Side-chain replacements in a minibinder against a DUF1273 protein

The target is a DUF1273 domain-containing protein from Campylobacterota.

Target sequence: MLKIGITGHRNLNNSYINKYKLKSFHKLSELKKEYSNIIIYSALADGADRLVVHEALKLNIDFIAILPMDKNQYKTDFCIDSKKEFDSLLEKSKEIVTIPIYKKSKRDLQYELVGQYISDNCDILFALWDDKYNNLQGGTSEIVKYHLEQNKQLYHIKVDRNSI

Starting binder: GDDLLEERVKEEAREVARSFAEEEGEELEEEEGEDYAVDVPADALVEEYLDDDFSPELRELFRDVMKEVVRSYREEYRRRRRR

Predicted starting complex, target first:
Amino acid sequence: MLKIGITGHRNLNNSYINKYKLKSFHKLSELKKEYSNIIIYSALADGADRLVVHEALKLNIDFIAILPMDKNQYKTDFCIDSKKEFDSLLEKSKEIVTIPIYKKSKRDLQYELVGQYISDNCDILFALWDDKYNNLQGGTSEIVKYHLEQNKQLYHIKVDRNSI
Amino acid sequence: GDDLLEERVKEEAREVARSFAEEEGEELEEEEGEDYAVDVPADALVEEYLDDDFSPELRELFRDVMKEVVRSYREEYRRRRRR
Repeated sequence: MLKIGITGHRNLNNSYINKYKLKSFHKLSELKKEYSNIIIYSALADGADRLVVHEALKLNIDFIAILPMDKNQYKTDFCIDSKKEFDSLLEKSKEIVTIPIYKKSKRDLQYELVGQYISDNCDILFALWDDKYNNLQGGTSEIVKYHLEQNKQLYHIKVDRNSI
Repeated sequence: GDDLLEERVKEEAREVARSFAEEEGEELEEEEGEDYAVDVPADALVEEYLDDDFSPELRELFRDVMKEVVRSYREEYRRRRRR
């Protein structure tokens, strides 16, 4: 079984969304020829996390939802339409894993723990990432750095983010 | 497998071509020209949407579908202006 973890930005440049979808679909199609069983690990955040899951579903690839906190608390990150999409995807997941919360845990720590869980449990990390390093806890660049420090395989789809 | 990937490549090519043709049609209405000669920048769009990981066959398929969609849009545009 091949285990694919997903990380990436929530705000992807809308002008290039179809390009990122096509690249994801193509790579997943190639991997499906090499491996009889594939499972995806995704936090189902806006942007990258859902983009790849939607493409995987078109290929009949199962996914496991990895949540940083209780789903109702997590959903406060999402606007109304995004909440509906999240609920729909969660229903289609093979399994739901929620990272334990301690009473004083900050959201950024929980995002970091999700990213580390995904990295620890996957064989390949798909990163929809703008190739820019920063020190934001739980951010894409920190999860990519964590993954590469373990000498694990990264598949990088370089993306642009929407302008502020 | 290969059939699904080919259909997905065709689908994306159609979307890209339709967006290009719609934008070009708007410019033609502003200029009031009857004939336009701007060909689809197929090579540049293939490079933008597909990378070297895609087979030459898939890249050619993308290009061919884009050209066909643009041609069909131009034919429909000419028919509307004749009426």

Every structure and every verdict on binding here comes from prediction, not measurement.

Q: How does the mutant L5Y/V9K/E48Q compare with the starting binder?

A: It is a poorer predicted binder. Helix 1 gains a ring and a positive charge, and helix 2 loses an acid. Neither design docks reliably, so contacts cannot explain the difference.

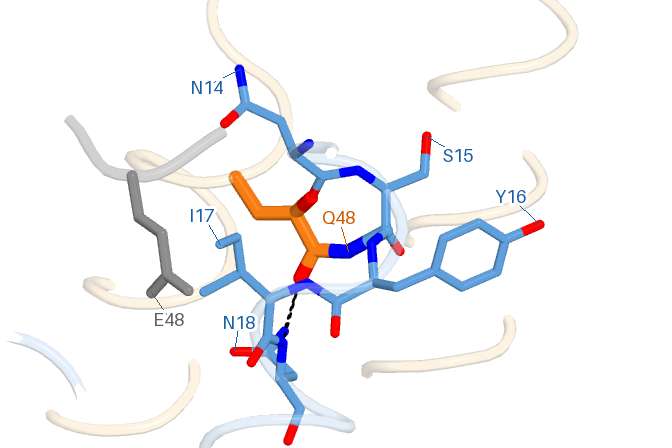
E48Q near target N14 to N18, with the old binder laid onto the new pose, the old side chain gray, the new orange and target residues blue. The close-ups each come from a single predicted structure, whose polar contacts are dashed; the text counts only contacts that most of the models share.

Q: What does D53N/F54E do in the starting binder's loop?

A: Predicted affinity falls. One acid becomes an amide and an aromatic ring becomes an acid, but there is still no dependable interface to interpret.

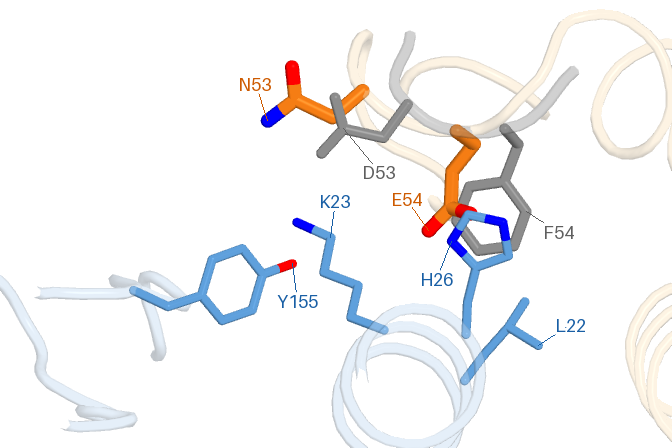
D53N/F54E with target L22, K23, H26 and Y155.

Q: How does E12L/Y49N fare against the start?

A: It comes out far ahead in the prediction and becomes the best design so far. The binder now docks convincingly, with L12 in helix 1 against target K21 and L22, and N49 in helix 2 grazing target N18, K19 and L22. Leucine plausibly suits this patch of leucine and lysine carbons better than glutamate, though removing the bulky tyrosine may also matter.

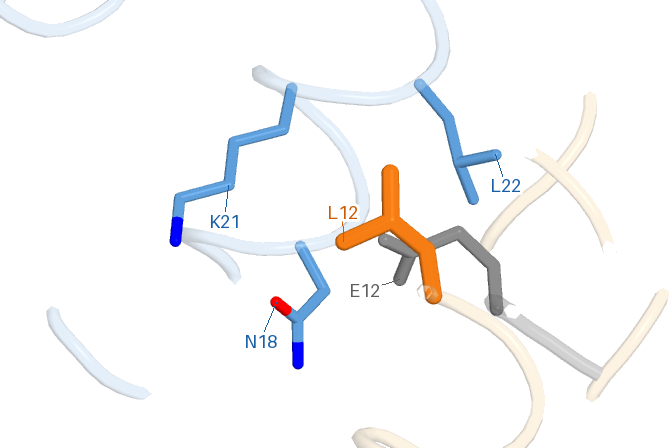
E12L with target N18, K21 and L22.

Q: With E12L/Y49N in place, what follows from A13M/D53S?

A: Predicted affinity falls steeply. In helix 1, M13 reaches target L22 where alanine had no lasting contact, but S53 trades a salt bridge to target K23 for a brush with target H26. Despite new contacts elsewhere, binder D2, L4 and L5 lose target K33, L59 and H26, respectively, suggesting that the start of helix 1 is unseated.

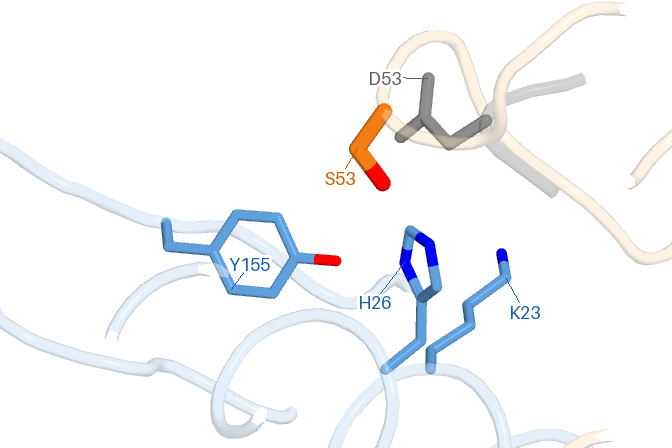
D53S with target K23, H26 and Y155.

Q: What about A13M/S19Q, both in helix 1?

A: This mutant scores far below the best design so far. M13 finds no stable partner, and Q19 newly skims target N14, S15 and N18. Binder L4 and L50 lose their hydrophobic contacts with target L59 and L22. A13M is a suspect in both mutants, but is never tested alone.

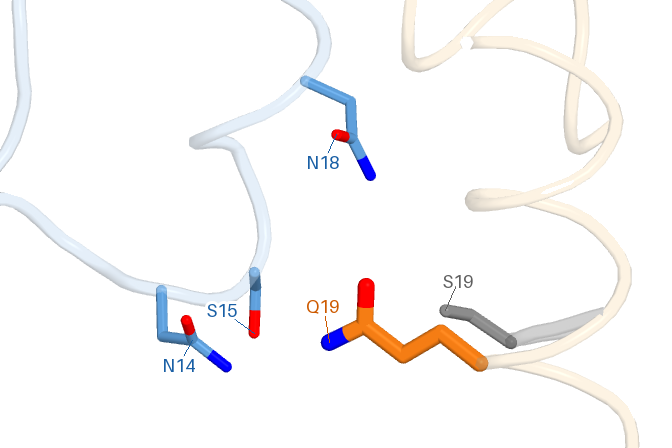
S19Q with target N14, S15 and N18.

Q: What is the effect of E15L/L58E?

A: It is predicted to be strongly deleterious, and the docking becomes uncertain. Previously, binder E15 lightly touched target N18, as L58 in helix 3 did target H26. A charge at binder position 58 may disturb nearby hydrophobic packing, though the pair does not separate the two effects.

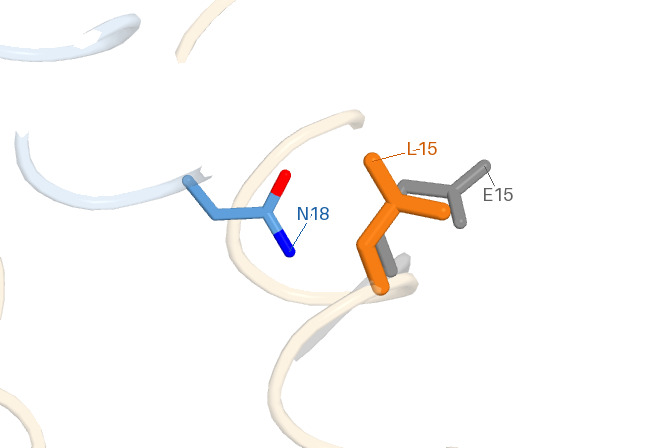
E15L near target N18, with the mutant laid onto the earlier pose.

Q: Where does E15F/E48S/F62A land?

A: It comes out far behind in the prediction, with no reliable placement. The two binder glutamates had only glancing contacts, whereas F62 in helix 3 rested against target L22. Removing that ring could leave a hydrophobic cavity, although the other replacements may contribute.

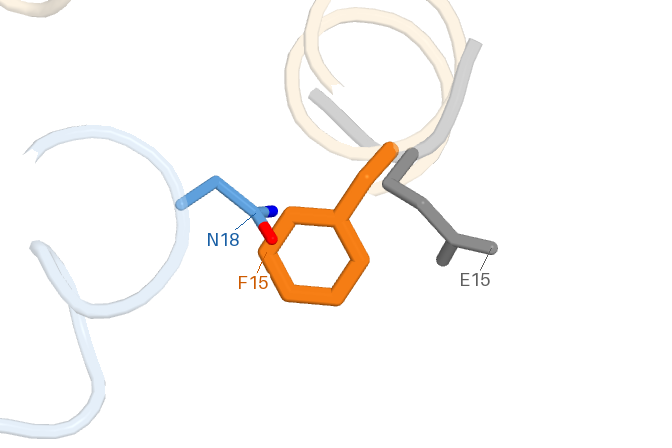
E15F near target N18, with the mutant superposed on the earlier pose.

Q: How does the binder respond to R8Q/N49L?

A: Predicted affinity falls sharply, and no clear binding mode remains. R8 in helix 1 formed a salt bridge with target E55 and lay against target F25 and K58, while binder N49 made only faint contacts. Shorter, neutral glutamine cannot keep that bridge, which may outweigh any relief of repulsion from target K21 and K58.

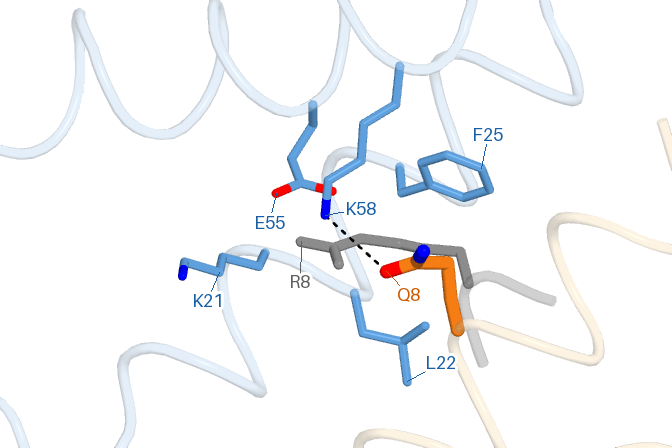
R8Q with target K21, L22, F25, E55 and K58.

Q: What happens with L50Y/L58K?

A: The mutant is a much poorer predicted binder and cannot be placed with confidence. Loop residue L50 had nestled against target L22, with binder L58 at the edge of target H26. Tyrosine may be too large for its site, or lysine too polar for its own.

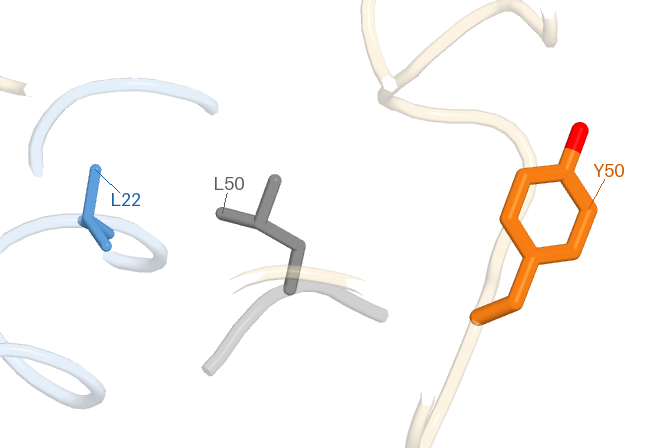
L50Y near target L22, with the mutant overlaid on the earlier pose.

Q: How does L4M/F54Y/L58Q compare?

A: It scores below the best design so far. Binder position 4 shifts from target L59 to F25. Y54 keeps the ring's contacts with target L22 and H26 and hydrogen-bonds to the target K23 backbone, while Q58 hydrogen-bonds to target H26. Helix 1 gains some contacts, but R8 and L12 stop packing against target K58 and K21. The new hydrogen bonds may not repay the cost of taking polar groups out of water.

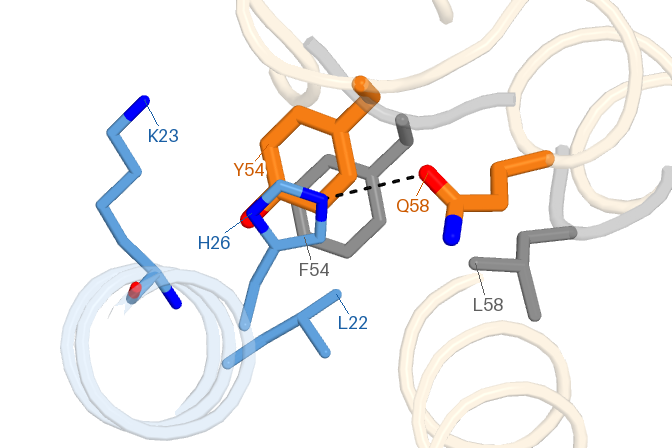
F54Y/L58Q with target L22, K23 and H26.

Q: What does E15L/V16I do in helix 1?

A: Predicted affinity rises, and both replacements are carried forward. L15 sits against target N18, which glutamate only grazed, and I16 keeps valine's contact there. Binder V9, L12 and N49 gain packing with target L22, N18 and K19, respectively, suggesting a snugger fit. This also points to L58E as the likelier problem in E15L/L58E.

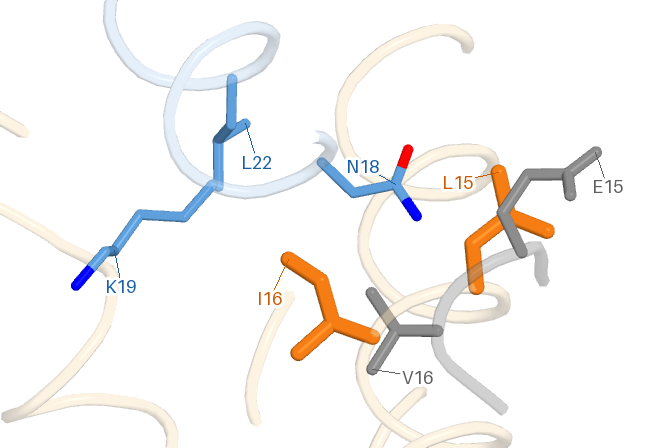
E15L/V16I with target N18, K19 and L22.

Q: From this design, what does L15E/E48D/N49F bring?

A: It is predicted to be about neutral and is not kept. E15 hydrogen-bonds to target N18 in place of leucine's packing. D48 turns light contacts into hydrogen bonds with target Y16 and K19, and F49 adds target Y16 to the existing K19 contact. Binder D51 loses its packing against target K23, so gains and losses may cancel.

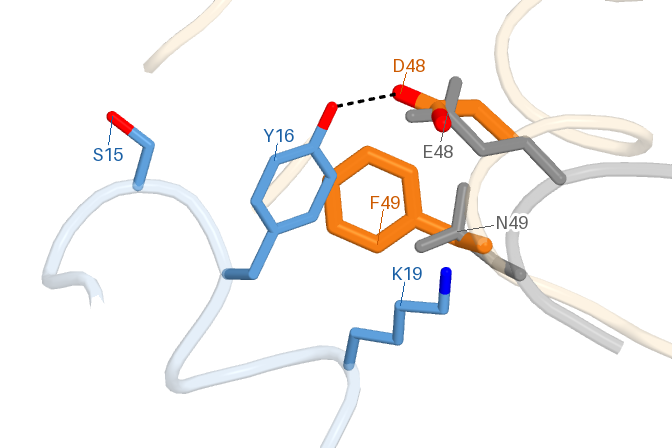
E48D/N49F with target S15, Y16 and K19.

Q: How does I16L/D53Q turn out?

A: It scores far below the best design so far and loses its defined placement. Binder I16 lay against target N18, and D53 sat near the like charge of target E30. Removing that repulsion should be harmless, so leucine's different branching may fit badly, although earlier mutants replacing D53 also fall behind.

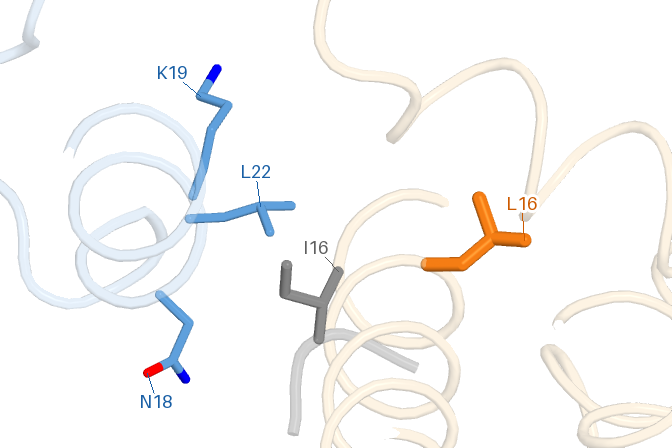
I16L near target N18, K19 and L22, with the mutant laid onto the earlier pose.

Q: What is the result of L12N/L15R?

A: The pair is predicted to be strongly deleterious. L12 packed against target N18, K21 and L22; N12 retains the L22 contact and hydrogen-bonds to the N18 backbone. R15 still meets target N18, but binder I16 no longer does. Together with E12L/Y49N, this suggests that position 12 needs a nonpolar side chain.

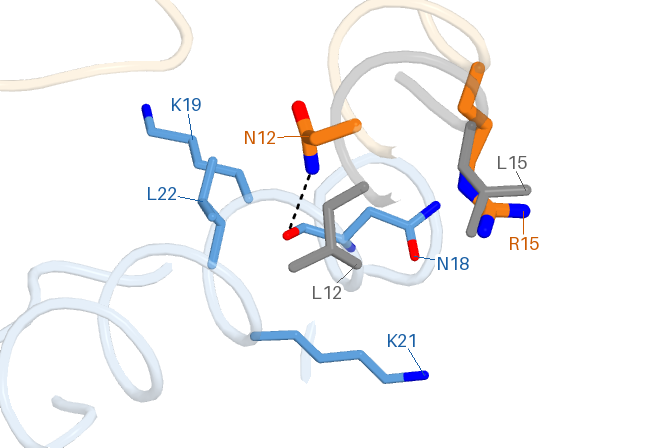
L12N/L15R with target N18, K19, K21 and L22.

Q: How does D3P/L4V/L15M fare?

A: It is a better predicted binder and is kept. P3, like the aspartate before it, has no lasting target contact, though proline often suits a helix's first turn. V4 only brushes target F25 and L59, where leucine leaned on F25, and M15 maintains the contact with target N18. Binder D51 gains a hydrogen bond to target Y155, and R8 is no longer near the positive charge of target K21. These indirect changes may explain the gain, but no single replacement can be credited.

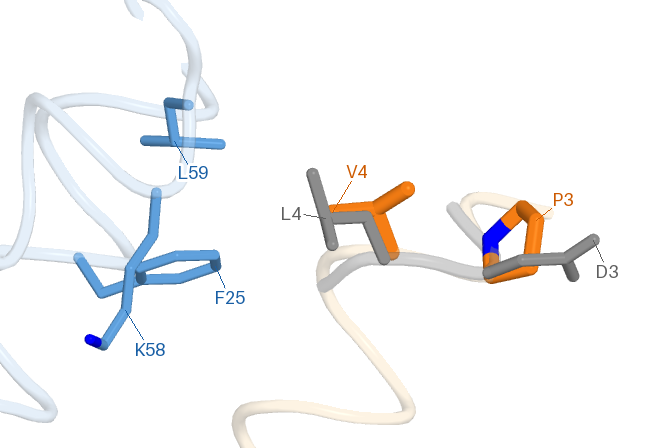
D3P/L4V with target F25, K58 and L59.

The best design overall carries D3P/L4V/E12L/E15M/V16I/Y49N. It has a confidently modelled interface and is a far better predicted binder than the start.

Final binder: GDPVLEERVKELARMIARSFAEEEGEELEEEEGEDYAVDVPADALVEENLDDDFSPELRELFRDVMKEVVRSYREEYRRRRRR

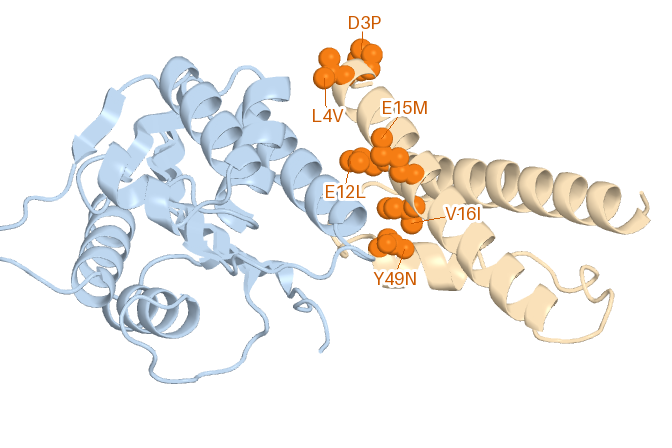
The final complex, with the target pale blue, the binder pale orange and side chains that differ from the start as orange spheres.

The predictions favor a hydrophobic cluster around target L22, supplied by binder V9, L12, L50, F54 and F62, with L5 extending the packing to target F25 and H26. Beside target N18, they favor isoleucine at binder position 16 with methionine or leucine at 15, though glutamate at 15 is tolerated in one combination. Position 49, against target K19, accommodates asparagine or, in that same combination, phenylalanine. Complementary charges line the rim, where binder D2, R8 and D51 pair with target K33, E55 and K23.

With the caution that every mutant combines replacements, the predictions disfavor polar residues at binder positions 12 and 58, methionine at 13, leucine at 16, tyrosine at 50, and replacing R8, D53, F54 or F62. They favor preserving close nonpolar packing over simply adding hydrogen bonds.